# A nanobody against lipoprotein BUG3

Our target was lipoprotein BUG3 from Streptococcus, possibly a single domain of it: MVTPSTTKEDKEATKQKQITYLKEHEQEIVDFVKSKNSKIASIQVNWSDIRWGEAGNGTPQGGGEIIELYGGFNHIENSGWNVTIEIVNEMPDLKTMMLSNGFGVGGEVFE

Here is the starting nanobody, numbered sequentially rather than by an antibody scheme: EVQLVESGGGLVQAGGSLRLSCAASGFTSPPDQWTWYRQAPGKEREWVAAINSGGIATYADSVKGRFTISRDNSKNTVYLQMNSLKPEDTAVYYCNVMNIVDDYYSVHYWGQGTQVTVSS

Backbone model:
């Protein structure tokens, strides 16, 4: 029997599949983030810092779920970037990936 | 119910200026982050600028030095001052608000968008 996941365990299994998919496409994520600032030489994805999101209002632009990824760059301590990726049919759609903030170090803007 | 309403868009000649506003209602406290995005016809939506609850503003490279994001917490409103406008800035501009619920979950809210058209 194949049914949509609706339990707590099923939701966690879905999240794990999403994380696994993103890890398998890590190079695409890295390339995208690097392309947004010429001073970025390397990207470090923090796979322990993942946040799921949703649109809370019903606008023509909104609706659906997203996944937010975070990390650092250039191996700099306390550096930060983040992206959002829309979830389509329960899986991340990498063509929807976009920055959701600028690059920073220790709470200060980088560049 | 949370609502975001963008305004201030319009037609302007290259080199001109516009000020966009995004008024938020239905919140009991300031959002964790305000973000402007834009989408030109036939292109993917792209990040433009963000400002967090601490007042730290960030900008995409394509707008840095020309655009300024600011906020007025007393009015639950964010602004985007756009100077030295170029035809490539032509797009629908969307306001986004994000509230962090916990370490693993956030909620986003979107406005309807406001059209900016920059003619040569």
């Amino acid at each position: 029997m194949v049914t949509p996941s609706t339990t707590k365990e099923d939701k966690e299994a879905t999240k794990q599949k999403q994380i696994t998919y993103l890890k398998e496409h890590e190079q695409e994520i890295v390339d995208f983030v690097k392309s947004k600032n010429s001073k970025i030489a390397s990207i470090q994805v923090n796979w322990s810092d993942i946040r799921w999101g949703e649109a809370g209002n019903g606008t023509p632009q909104g609706g659906g779920e997203i996944i937010e990824l975070y990390g650092g760059f250039n191996h700099i301590e306390n550096s930060g970037w983040n992206v959002t990726i829309e979830i389509v049919n329960e899986m991340p759609d990498l063509k929807t990936m976009m920055l959701s903030n600028g690059f920073g170090v220790g709470g200060e803007v980088f560049e | 119910e949370v609502q975001l309403v963008e305004s201030g868009g319009g037609l302007v000649q290259a080199g001109g200026s516009l000020r966009l506003s995004c008024a938020a209602s239905g919140f009991t406290s300031p959002p964790d982050q305000w973000t402007w995005y834009r989408q030109a016809p036939g292109k993917e939506r792209e990040w433009v600028a963000a400002i967090n609850s601490g007042g730290i503003a960030t900008y995409a490279d394509s707008v840095k030095g020309r655009f300024t994001i600011s906020r007025d917490n007393s009015k639950n409103t964010v602004y985007l001052q756009m100077n030295s406008l170029k035809p490539e800035d032509t797009a629908v501009y969307y306001c986004n608000v994000m509230n962090i619920v916990d370490d693993y979950y956030s909620v986003h809210y979107w406005g309807q968008g406001t059209q900016v058209t920059v003619s040569s």

The structures and binding effects I'll describe were all computed, not measured.

## CDR2 and the first half of CDR3

We began with Ile56Tyr in the binder's CDR2, where isoleucine only grazed the target's Val109. Modeling suggested that the mutant lost affinity, so we kept the starting design. Yet tyrosine lay against target Gly107, Glu108 and Val109, and hydrogen-bonded to the backbone of the last two. Those added contacts did not explain the loss.

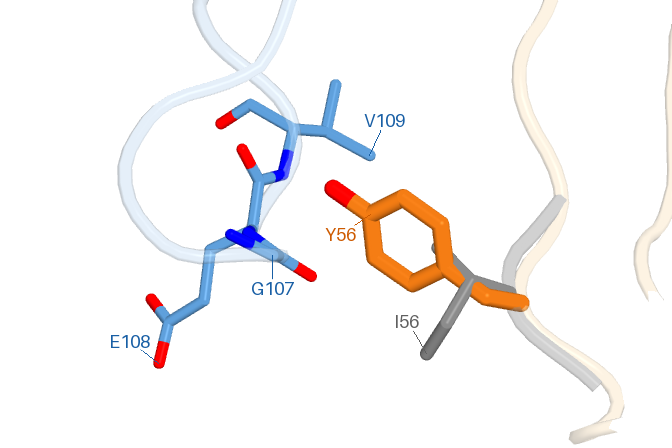
Ile56Tyr beside target Gly107, Glu108 and Val109, with the old side chain gray, the new one orange and the target's residues blue. The close-ups each come from a single predicted structure, whose polar contacts are dashed; only those that persist from model to model count as bonds in the text.

Let's talk about Met98Lys in CDR3, where the binder's methionine had no steady contact with the target. The mutation was predicted to help binding, and it became the running best. Lysine formed a salt bridge with target Glu68. Pairing with that acid probably outweighed the cost of sitting near the target's positively charged Arg51.

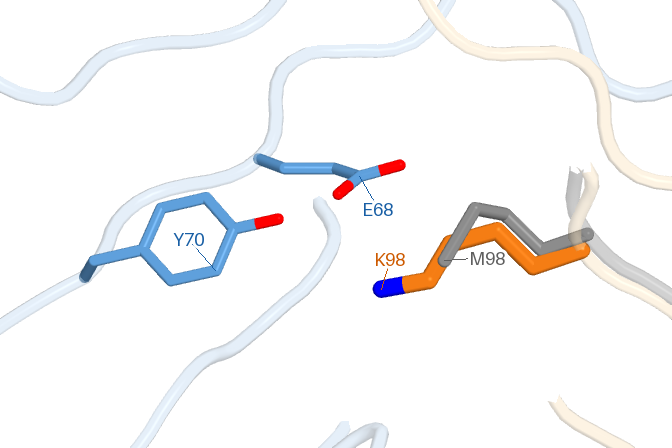
Met98Lys with target Glu68 and Tyr70.

Ile100Asp replaced a CDR3 side chain that brushed target Arg51. Its predicted binding was about level with the running best, so isoleucine stayed. Aspartate made a salt bridge with Arg51, but the binder's Asp102 and Ser106 lost their contacts with that arginine. The gain and the losses may have canceled out.

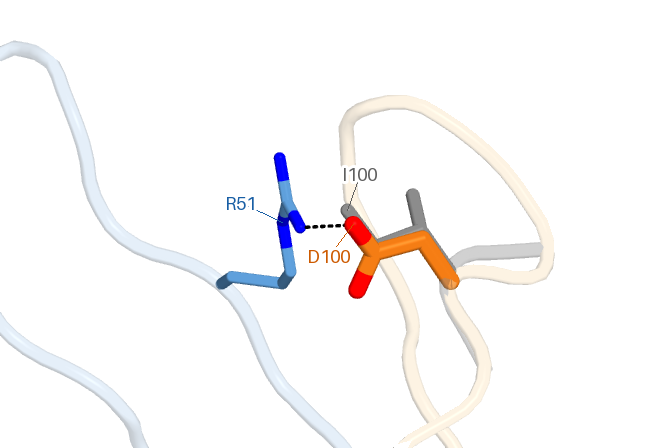
Ile100Asp with target Arg51.

## CDR2 and position 98 of CDR3

Next came Thr58Asn in CDR2. Threonine had rested against target Gly102 and Val109, hydrogen-bonding to Asn101 and the Gly102 backbone. The predictions classed this mutant as affinity-enhancing, and we carried it forward. Asparagine still rested on the same residues but exchanged those bonds for one to the backbone of target Phe103. Its short amide may simply have fitted this stretch of backbone better.

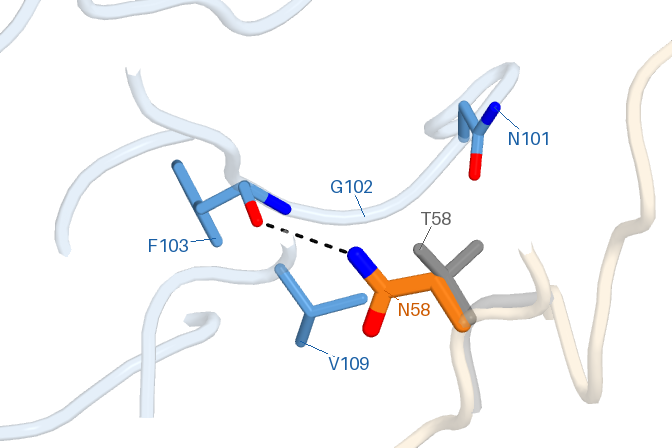
Thr58Asn with target Asn101, Gly102, Phe103 and Val109.

Asn58Leu then replaced that asparagine, the partner of target Phe103. The computed verdict was strongly destabilizing for binding, and asparagine stayed. Leucine still touched target Gly102 and Val109, but the Phe103 bond was gone, as was one between binder Ser106 and target Glu68. Leucine is close to asparagine in size, so the missing polar group was the likely problem.

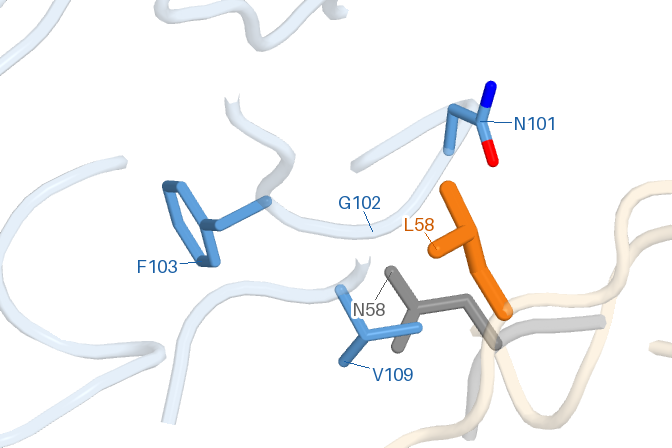
Asn58Leu with target Asn101, Gly102, Phe103 and Val109.

Back in CDR3, Lys98Asn changed the residue paired with target Glu68. Modeling suggested that the binder lost a great deal of affinity, so we kept lysine. Asparagine, shorter and uncharged, hardly reached the glutamate. Taken with the original methionine, this suggested that the position needed a positive charge on a long side chain.

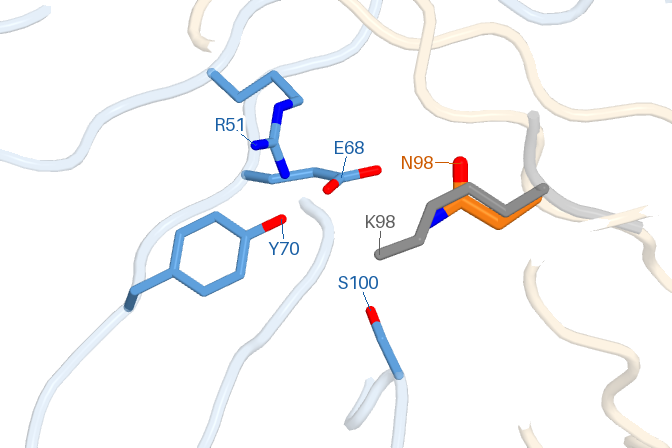
Lys98Asn with target Arg51, Glu68, Tyr70 and Ser100.

Now consider Ile56Leu, in CDR2, where isoleucine was lightly touching target Gly107 and Val109. This was predicted to leave binding about the same, and we did not adopt it. Leucine only skimmed Gly107. The position seemed to contribute little, tolerating a similar aliphatic residue though not the larger tyrosine.

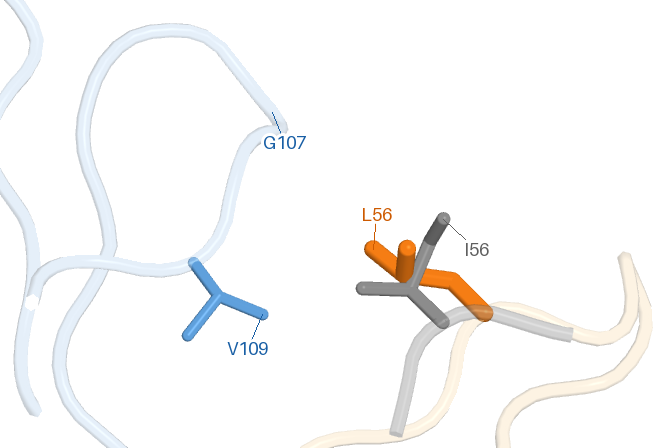
Ile56Leu with target Gly107 and Val109.

Ala50Leu enlarged a CDR2 side chain that sat against target Asn101. The prediction placed it far below the running best, so alanine remained. Leucine also touched Asn101, but the binder's Gln33 lost its hold on that residue and on the backbone of target Ser100. The extra bulk probably crowded the glutamine out.

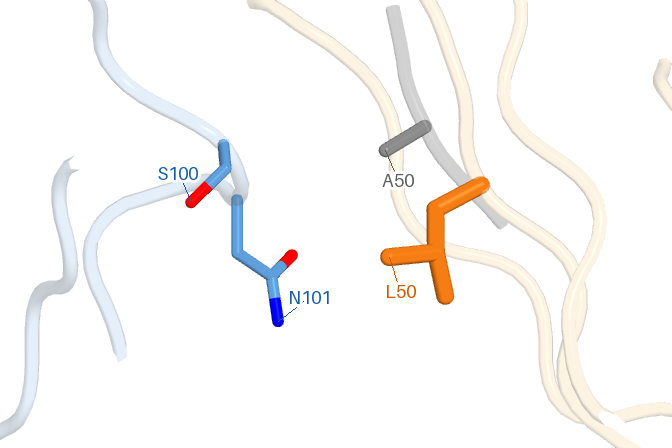
Ala50Leu with target Ser100 and Asn101.

## The middle of CDR3 and position 58 of CDR2

We turned to Asp102Thr in CDR3, where the aspartate's backbone hydrogen-bonded to target Arg51. This mutant was classed as affinity-reducing in the model, and we set it aside. Threonine made no lasting contact with the target, and binder Ser106 lost its bond to target Glu68. Aspartate may have helped shape the loop, or offered a favorable charge near the arginine.

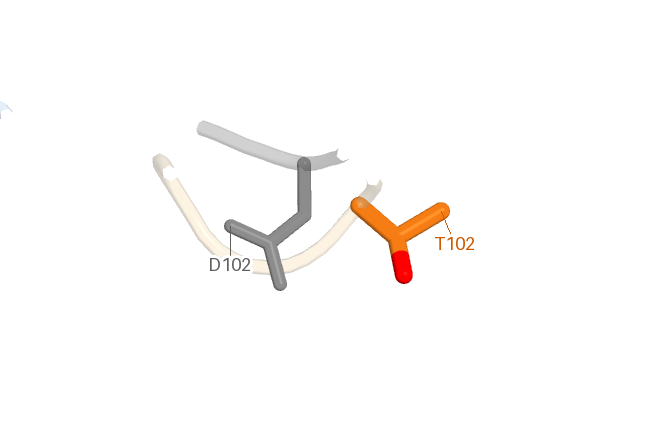
Asp102Thr, with no target residue close enough to be drawn.

Asn58Trp revisited the CDR2 residue that touched target Gly102 and Val109 and bonded to the Phe103 backbone. The predicted effect on binding was severely destabilizing, and we kept asparagine. Tryptophan preserved all those contacts and also leaned on target Asn101, so the contacts alone did not explain the result. Perhaps the ring was too bulky, in which case a bond to Phe103 was useful only from a compact side chain.

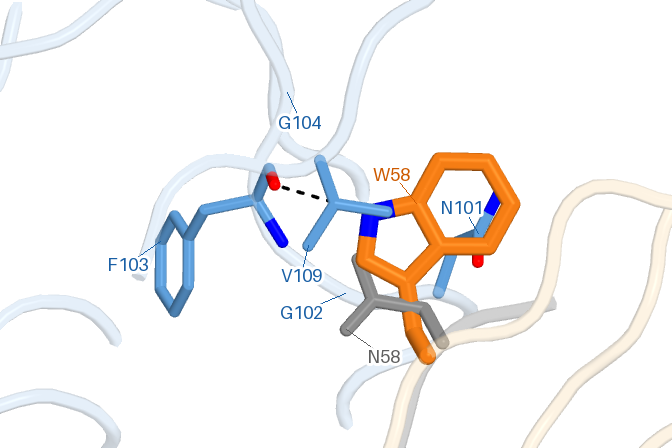
Asn58Trp with target Asn101, Gly102, Phe103, Gly104 and Val109.

With Asp102Leu, we again changed the CDR3 residue whose backbone met target Arg51. Modeling suggested that affinity fell, so aspartate stayed. Leucine found no stable partner, and binder Tyr104 lost its backbone pairing with target Trp52. With both a polar and a hydrophobic replacement doing worse, aspartate's charge or its influence on loop shape remained plausible explanations.

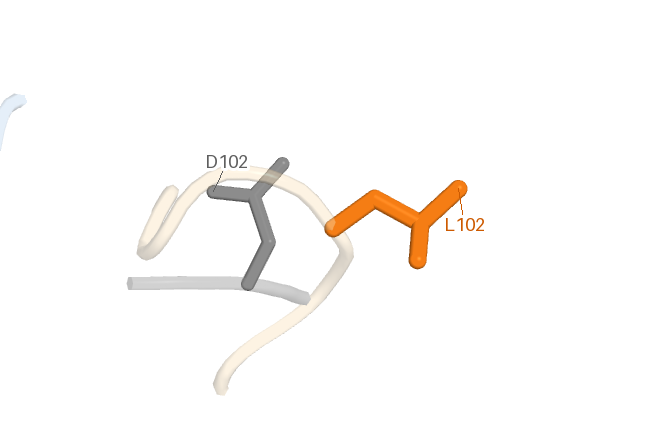
Asp102Leu, with no target residue near enough to be drawn.

## The far end of CDR3, with CDR1 and CDR2

Let's look at Tyr109Thr, where the binder's CDR3 tyrosine lay across target Gly56 and Asn57. The mutation was predicted to hurt binding badly, and we left it behind. Threonine made only glancing contact with those residues. Glycine leaves the backbone exposed, and a broad, flat ring probably covered it in a way that a small branched side chain could not.

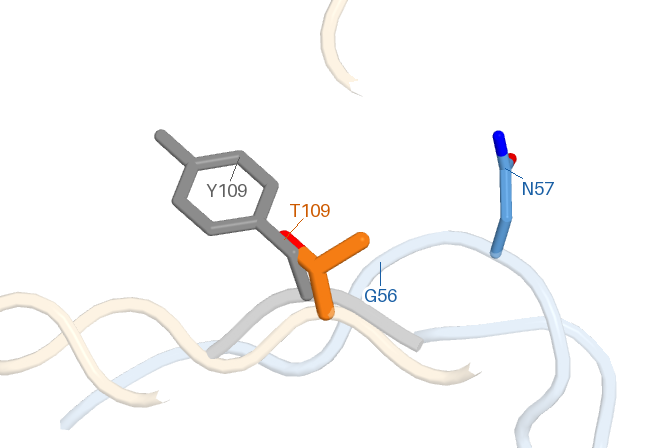
Tyr109Thr with target Gly56 and Asn57.

Gln33Thr took us to CDR1, where glutamine hydrogen-bonded to target Asn101 and the backbone of Ser100. Its computed binding came out far below the running best, and glutamine stayed. Threonine had no persistent contact with the target. Although polar, it was probably too short to span the gap.

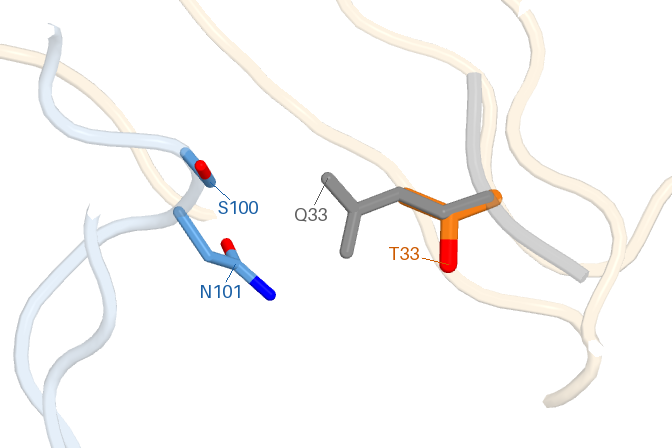
Gln33Thr with target Ser100 and Asn101.

Then came His108Trp in CDR3. Histidine had touched target Ile66 and hydrogen-bonded to Glu68, while its backbone paired with target Glu54 and Gly56. The predictions classed the mutant as affinity-enhancing, making it the running best. Tryptophan kept the backbone pairing and spread over target Gly53, Ile66, Glu68 and Thr84, while binder Lys98 gained a bond to target Tyr70. Covering more of these strands apparently outweighed the loss of hydrogen bonds from binder His108 and Ser106 to target Glu68, and from binder Asp102 to target Arg51.

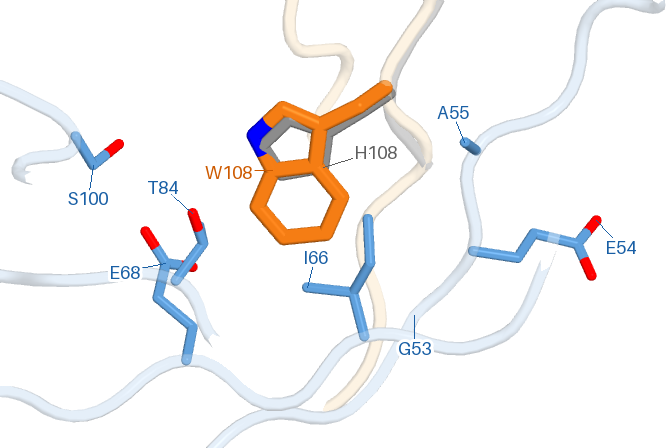
His108Trp with target Gly53, Glu54, Ala55, Ile66, Glu68, Thr84 and Ser100.

Gln33Asn shortened the CDR1 side chain bonded to target Ser100 and Asn101 by one carbon. The computed verdict was destabilizing for binding, so we kept glutamine. Asparagine still bonded to Asn101 but no longer to the Ser100 backbone. Reach seemed to matter here, since asparagine kept part of the grip and cost less than threonine, which had kept none.

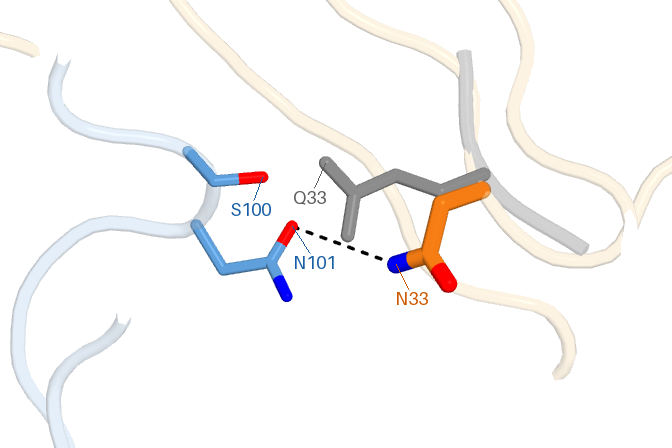
Gln33Asn with target Ser100 and Asn101.

Asn58Glu put an acid in place of the CDR2 amide that met target Gly102, Phe103 and Val109. Modeling suggested that the binder lost affinity, and asparagine stayed. Glutamate touched Gly102 and bonded to its backbone, but lost Phe103 and Val109. Its length and charge probably suited this site less well than a compact, neutral, polar group.

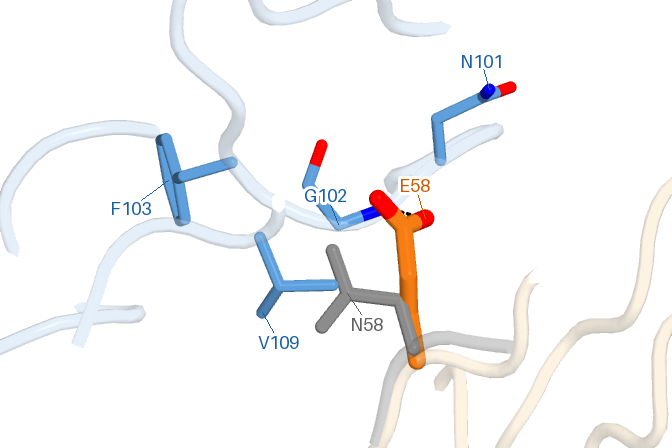
Asn58Glu with target Asn101, Gly102, Phe103 and Val109.

## The interface as a whole

The best design carried Thr58Asn, Met98Lys and His108Trp. It had a confidently modeled interface and was predicted to bind far better than the starting nanobody.

Here is its sequence: EVQLVESGGGLVQAGGSLRLSCAASGFTSPPDQWTWYRQAPGKEREWVAAINSGGIANYADSVKGRFTISRDNSKNTVYLQMNSLKPEDTAVYYCNVKNIVDDYYSVWYWGQGTQVTVSS

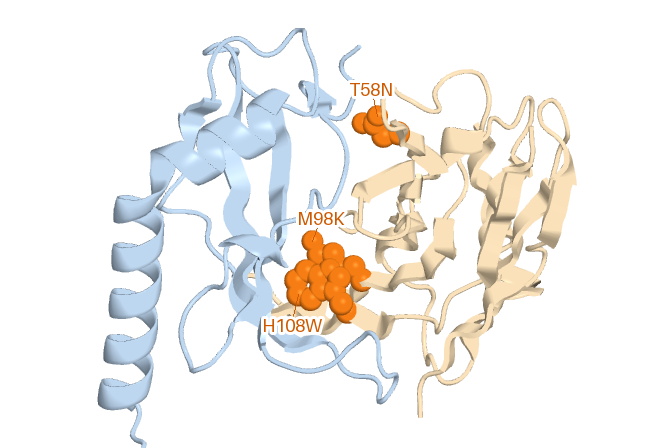
The whole final complex, with the target pale blue, the binder pale orange and the side chains that differ from the start as orange spheres.

So what did this target want? The predictions favored a CDR3 that paired its backbone, through binder Tyr104, Ser106 and Trp108, with the target's Trp52 to Gly56 stretch. They favored large aromatic side chains at binder positions 108 and 109, the first over target Ile66 and Thr84 and the second over Gly56 and Asn57. They also favored lysine at binder position 98, facing target Glu68, and aspartate at 102.

Along the target's Ser100 to Phe103 stretch, the predictions favored a precise polar fit. That meant glutamine at binder position 33 for reach, asparagine at 58 for a compact backbone partner, and alanine at 50 to leave room. The binder's framework residues Tyr37, Arg45, Trp47 and Trp110 also met the target around its Met98 and Leu99, though we never varied them.

The predictions argued against shortening binder positions 33 or 109, removing the charge at 98 or 102, adding bulk at 50 or 56, and placing a hydrophobic, bulky or acidic residue at 58. And as Ile56Tyr and Ile100Asp showed, a new hydrogen bond or salt bridge was not by itself enough to improve predicted binding.